# Reshaping a minibinder for the SH2 domain of FRK

Our target is the SH2 domain of the human tyrosine-protein kinase FRK.

Target sequence: WFFGAIGRSDAEKQLLYSENKTGSFLIRESESQKGEFSLSVLDGAVVKHYRIKRLDEGGFFLTRRRIFSTLNEFVSHYTKTSDGLCVKLGKPC

Starting minibinder: SARRRRKIRSMRNKLREAMRKASAESESEELDFQAENRADDVEEQAEDERREGGVSEEEREELEEIKRIAEEIKRFAERKIRRKRARRQ

Modelled complex:
Amino acid sequence: WFFGAIGRSDAEKQLLYSENKTGSFLIRESESQKGEFSLSVLDGAVVKHYRIKRLDEGGFFLTRRRIFSTLNEFVSHYTKTSDGLCVKLGKPC
Amino acid sequence: SARRRRKIRSMRNKLREAMRKASAESESEELDFQAENRADDVEEQAEDERREGGVSEEEREELEEIKRIAEEIKRFAERKIRRKRARRQ
Repeated sequence: WFFGAIGRSDAEKQLLYSENKTGSFLIRESESQKGEFSLSVLDGAVVKHYRIKRLDEGGFFLTRRRIFSTLNEFVSHYTKTSDGLCVKLGKPC
Repeated sequence: SARRRRKIRSMRNKLREAMRKASAESESEELDFQAENRADDVEEQAEDERREGGVSEEEREELEEIKRIAEEIKRFAERKIRRKRARRQ
């Protein structure tokens, strides 16, 4: 699911093409916020983007109420529950 | 450019939708969170466009306005989230 340094437009193209379904996702490196990542999720016919924020001491989060040590743990959590996302994460792109 | 003008219109439309979500009356934090994330994403998109070459002064001003509006929406949604959490605690 990690696509590296692709832009938001390319992420949308990847998710909207082929046989992806709602919940399909990828993680990419943020172009404007160096050292941060973005989550791109297919929700019906629309791709939605979420900035994955970092703490100075480490960790990844969408909201400070739930911080993950790794991106794998981040993905695992949002696959089990939407927890404020538009949908639960499904099959990676 | 025409491409950038279309993106600016799209960003303004996204901000209107985010403000609608943040203004909705709800006990749930979901719409507030969605509004905050939408505005945060638009702010990033506007900064990406500002960094591209060939940005006119008019386009730069429009992108800065979009960033200001996005920040206002984020702060508004954040305050609503805090108020709802305070009521539960």

Every structure and effect here is computed rather than measured, by comparing predicted interfaces.

## Helix 2 at the target's strand and loops

We begin with N37D and R38E together. The predicted call: binding is reduced. In the starting design, our reference, the binder's N37 rests against the target's Y50, and its R38 hydrogen-bonds to the backbone of target H49, both on a strand. The variant cannot be placed reliably, so we cannot read its contacts or tell which new acid is responsible.

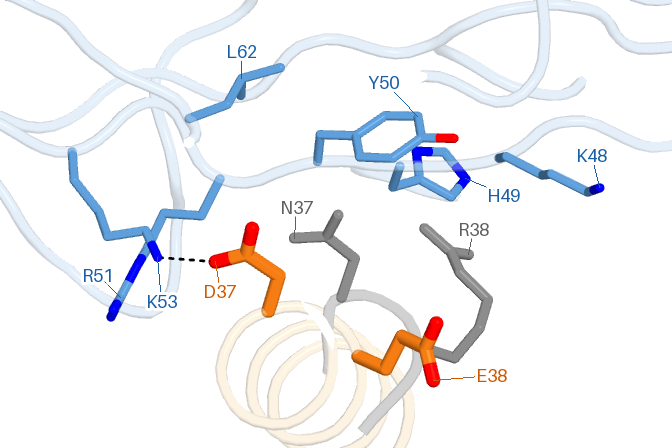
N37D and R38E near target H49, Y50 and R51, with old side chains in gray, new ones in orange and target residues in blue. Dashes in these pictures mark polar contacts in a single prediction; the description keeps to bonds found in a majority of the models.

Given E30P, predicted binding stays level. The binder's E30 has no consistent partner, and proline only grazes G84 in a target loop. Proline can strain a helix, but no net cost shows here. We keep the reference.

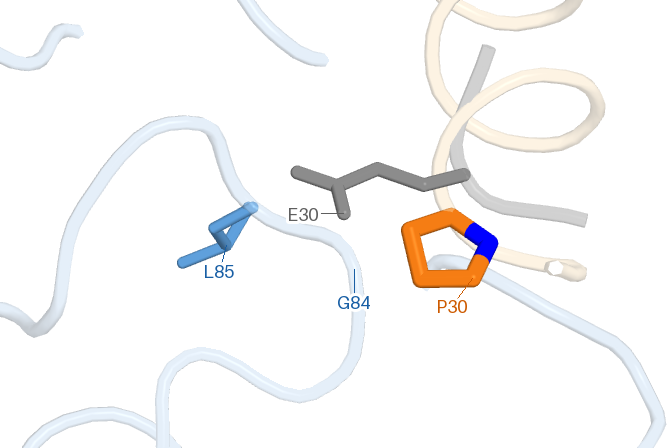
E30P beside target G84 and L85.

With E30L in place, the binder appears to match the reference in the model. Leucine does settle against target G84. Elsewhere, binder E44 gains a salt bridge to target R28, while binder R38 loses its hydrogen bond. These changes may offset one another, and we leave the leucine behind.

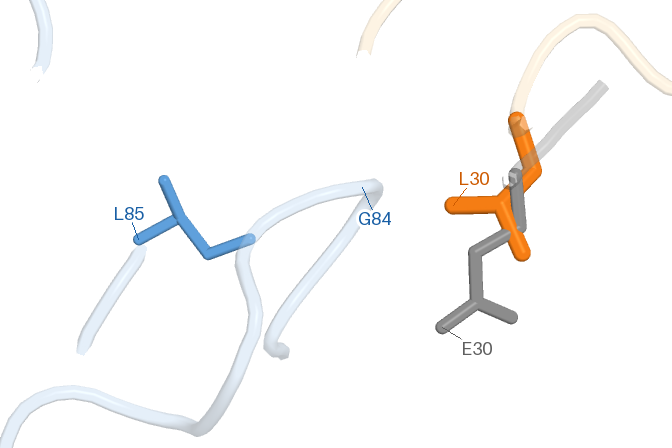
E30L beside target G84 and L85.

Now look at E29Q. The prediction is no real change in binding. The binder's E29 forms a salt bridge with R65 in a target loop, and the neutral glutamine merely brushes that arginine. This charge pair seems to contribute little, and the reference stands.

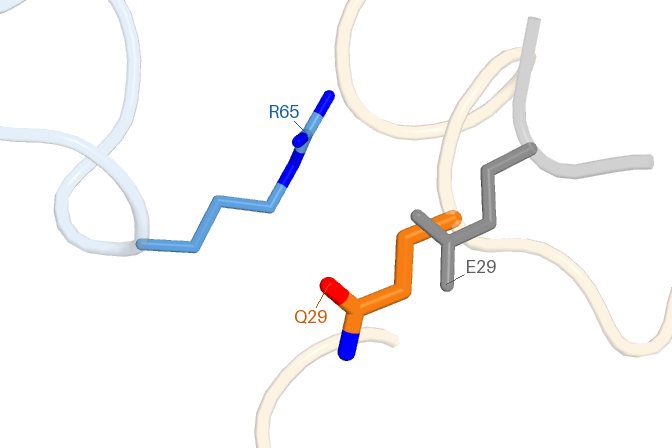
E29Q with target R65.

## Around the target's R8 and R51

Predicted binding, given K14Q, holds steady. K14, on the binder's first helix, lies near the target's R8, positive beside positive. Glutamine removes that pairing but finds no lasting contact, and binder R38 again loses its hydrogen bond. Any relief from repulsion brings no net benefit, so we keep lysine.

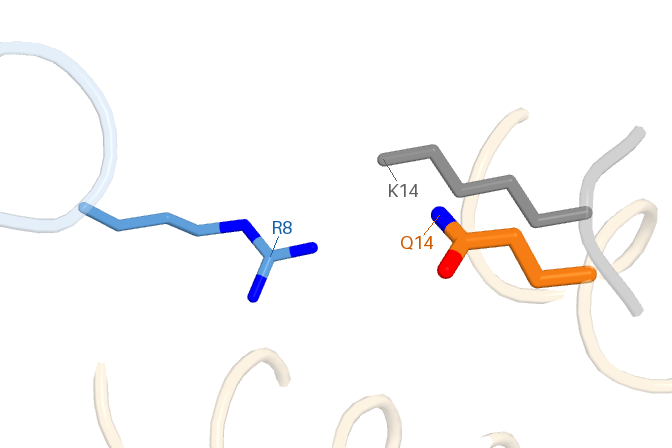
K14Q with target R8.

With D40Y in place, the binder is predicted to outbind the reference. The aspartate, on helix 2, lies against target R51 and forms a salt bridge with it. Tyrosine gives up the charge, but it nestles against target Q33, Y50 and R51 and hydrogen-bonds to target S30 and S38. A large ring tipped with a hydroxyl plausibly suits this site by both filling space and reaching the serines.

The whole pose shifts, too. Binder E36 and E44 gain salt bridges to target K53 and R28, respectively, and binder R38 loses its backbone bond. This variant becomes our reference.

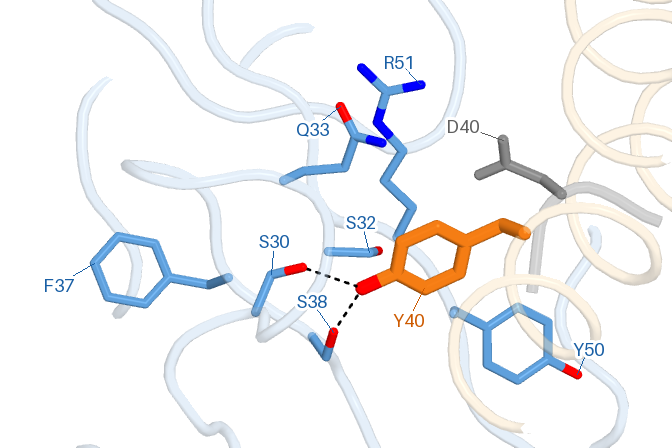
D40Y among target S30, S32, Q33, S38, Y50 and R51.

Next we pair E30I with N37Y. The predicted call: weaker binding. In the reference, binder E30 just skims target G84, whereas binder N37 lies against target Y50 and hydrogen-bonds to the backbone of target H49 and R51. The variant has no dependable pose. I suspect the tyrosine, which cannot reproduce an amide's grip on a strand, but the mutations come together. We take neither forward.

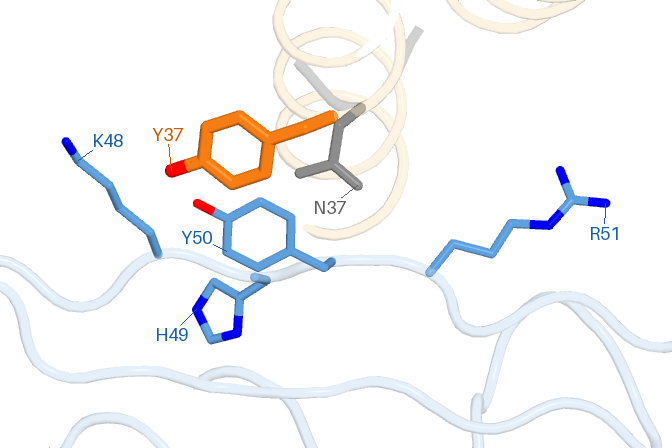
N37Y beside target K48, H49, Y50 and R51.

Given D48S, predicted binding rises sharply. The binder's D48, farther along helix 2, sits close to another acid, E31 in a target loop. Serine hydrogen-bonds to that glutamate and tucks against target R8, so a likely repulsion becomes an attraction. More hydrogen bonds appear along the helix: binder Q34 to the backbone of target G84, the backbone of binder D41 to target R8, and binder E43 to target Q33. S48 joins Y40 in the reference.

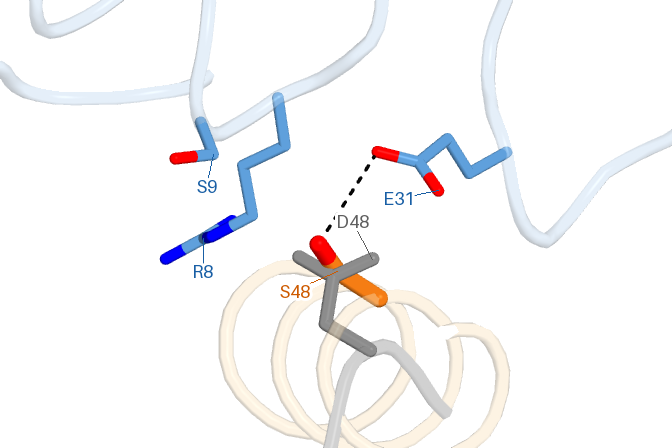
D48S with target R8, S9 and E31.

With E36L and D41V in place, the binder is predicted to fall far short of the reference. Binder E36 has been forming a salt bridge with target K53, and binder D41 holds target R8 through a salt bridge and a backbone hydrogen bond. No trustworthy pose emerges. Hydrophobic side chains cannot pair with those positive charges, which may explain the loss, though we cannot divide the blame. Both acids stay.

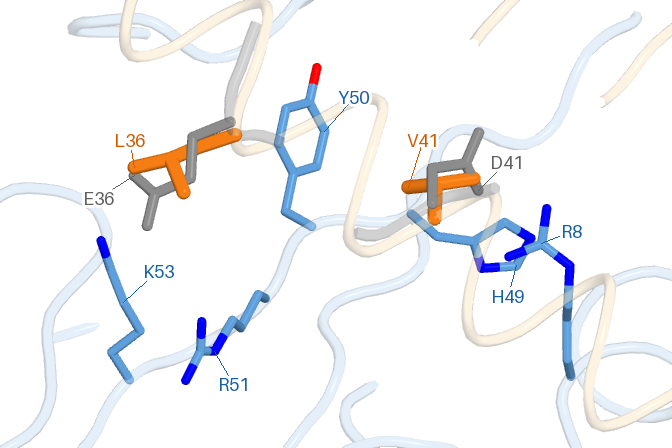
D41V and E36L laid onto the earlier design's pose, with target R8, H49, Y50, R51 and K53.

Now take E30I with K74L. The predicted call: binding is enhanced. Binder E30 has no regular contact in the reference, and isoleucine lightly touches target R65, D83 and G84. On helix 3, binder K74 sits near the like-charged target R51, and leucine replaces it with glancing contacts to target Q33 and R51. Binder E44 also gains a hydrogen bond to target S38.

Easing the repulsion is an appealing explanation, especially as earlier single changes at position 30 make little difference, but neither mutation is tested alone. Both enter the reference.

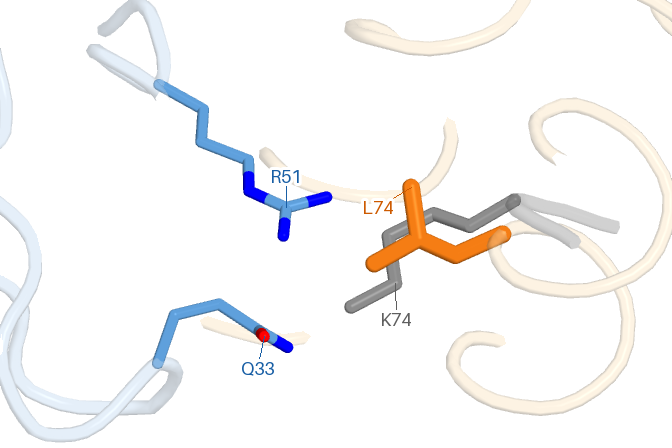
K74L with target Q33 and R51.

## The target's R28 and the adjoining loop

Predicted binding, given E44M, drops steeply. Consider what the binder's E44 does: it forms salt bridges with target R8 and R28, hydrogen-bonds to target S38 and the backbone of target E31, and fits against target R8, E31 and S32. With methionine, the model cannot settle on a pose. The side chain has length but no charge, which suggests that filling this polar site is not enough. We keep glutamate.

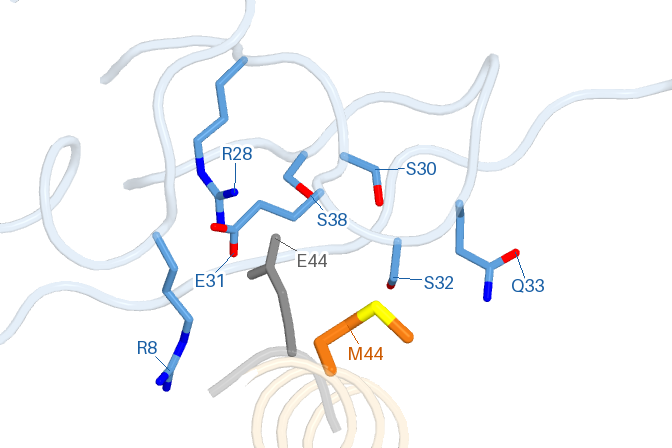
E44M among target R8, R28, S30, E31, S32 and S38.

With Y40N in place, the modelled binder greatly underperforms the reference. Asparagine still touches target R51 and hydrogen-bonds to it, but the tyrosine's contacts with target S30, S38, Q33 and Y50 are gone. Binder N37 loses its bonds to the strand, and binder E43 leaves target S32 while gaining a salt bridge to target R51. Like the original aspartate, asparagine seems too short to span this site. Tyrosine stays.

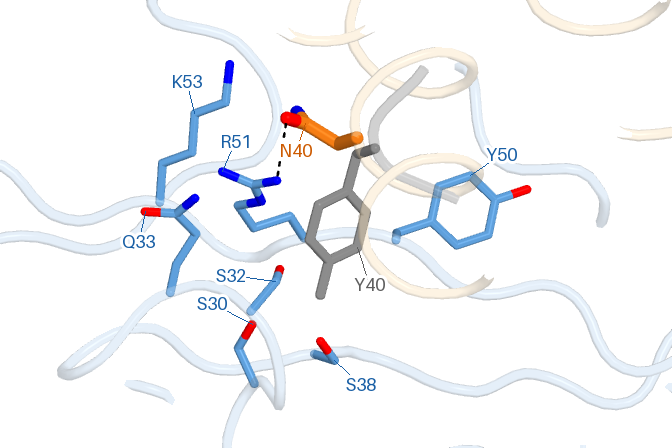
Y40N among target S30, S32, Q33, S38, Y50 and R51.

Now look at E44G. The prediction is a large loss of binding. The glutamate's network gives way to a faint touch on target R8. Binder N37 loses its strand bonds, and binder Y40 trades contact with target Q33 for target H49. A new hydrogen bond from binder S48 to target S9 does not compensate. Methionine and glycine together point to the carboxylate as what matters, and we retain it.

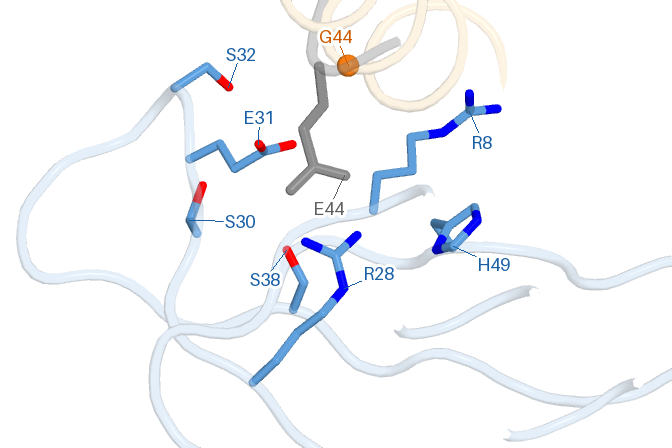
E44G among target R8, R28, S30, E31, S32 and S38.

Given S48G, predicted binding drops. Glycine gives up the serine's hydrogen bond to target E31 and its contact with target R8, only just reaching E31. The binder's own R51 also loses a salt bridge to that glutamate. So serine probably offers more than the absence of a negative charge, through its hydroxyl and perhaps a steadier helix. It stays in the reference.

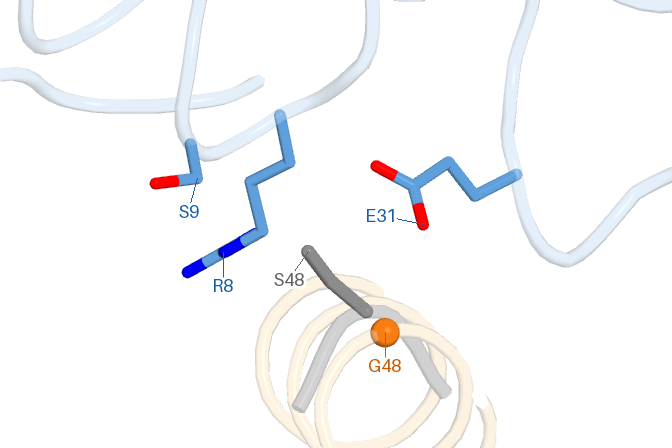
S48G with target R8, S9 and E31.

## Helix 3 and the region around the target's Y50

With E36Q and L74F in place, the binder is predicted to underperform the reference. At binder position 36, the salt bridge to target K53 becomes a hydrogen bond. At 74, phenylalanine presses against target R51, which leucine only skims. Binder Y40 gains contact with target H49, and binder E78 a salt bridge to target R64, but binder F33 leaves target Y50 and binder N37 loses its strand bonds. The lost charge or the added bulk could be unsettling the fit, and we adopt neither.

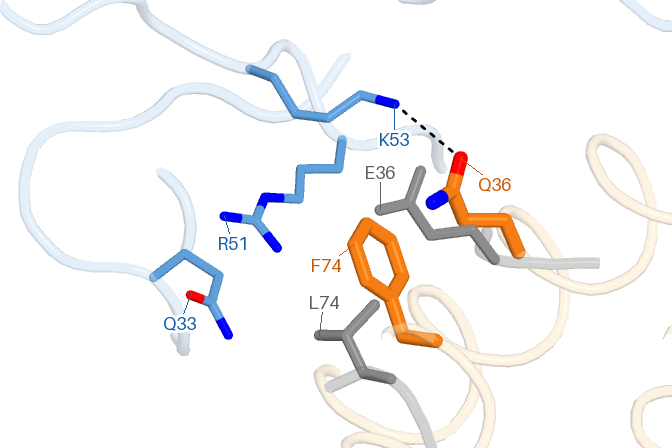
L74F and E36Q with target Q33, R51 and K53.

Next comes R82K, on helix 3. The predicted call: essentially no effect on binding. The binder's arginine sits near target R64, and lysine keeps the same positive charge beside it. That leaves open whether removing the charge would help. The reference is unchanged.

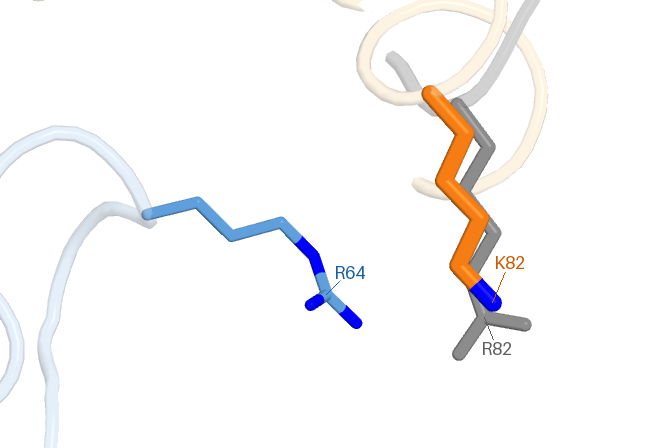
R82K with target R64.

Predicted binding, given F33W, stays level. The binder's F33, on helix 2, lies against target Y50, L62, T63 and G84. Tryptophan keeps those contacts and adds a hydrogen bond to the backbone of target L62. The patch seems to accept either ring, and the contacts do not explain why the extra bond earns nothing. We keep phenylalanine.

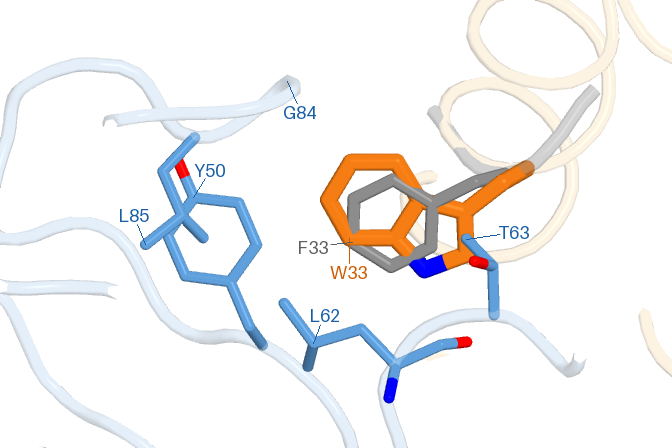
F33W among target Y50, L62, T63, G84 and L85.

## What the target asks of a binder

Our best design carries E30I, D40Y, D48S and K74L. It has a confidently modelled interface and is predicted to bind far better than the starting design.

Its sequence: SARRRRKIRSMRNKLREAMRKASAESESEILDFQAENRAYDVEEQAESERREGGVSEEEREELEEIKRIAEEILRFAERKIRRKRARRQ

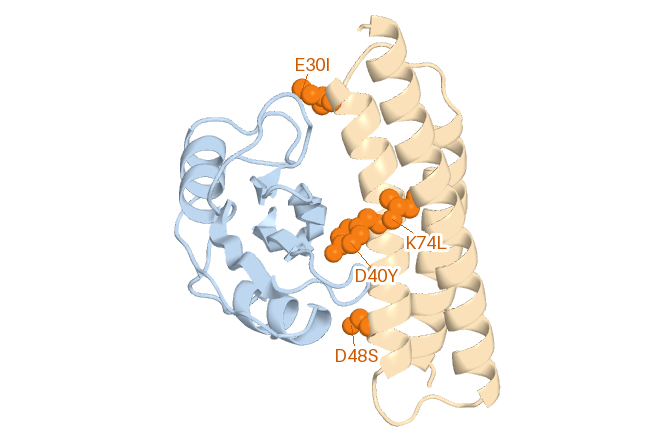
The whole final complex, with the target pale blue, the binder pale orange and side chains that differ from the start as orange spheres.

The predictions favor an interface carried by the binder's second helix. They favor glutamate at 44, facing target R8 and R28, and tyrosine at 40, reaching from target Y50 and R51 to S30 and S38. At 48 they favor serine, a small hydrogen-bond donor for target E31. At 33, either phenylalanine or tryptophan serves.

They also support keeping binder N37 against the strand, D41 by target R8 and E36 by target K53, although these are only ever changed in pairs. The same caution applies to leucine at 74 and isoleucine at 30.

What the predictions disfavor is an uncharged residue at 44, a short side chain at 40, and aspartate or glycine at 48. An added contact alone is no promise of gain, particularly if the binder's grip on the target's strand loosens in exchange.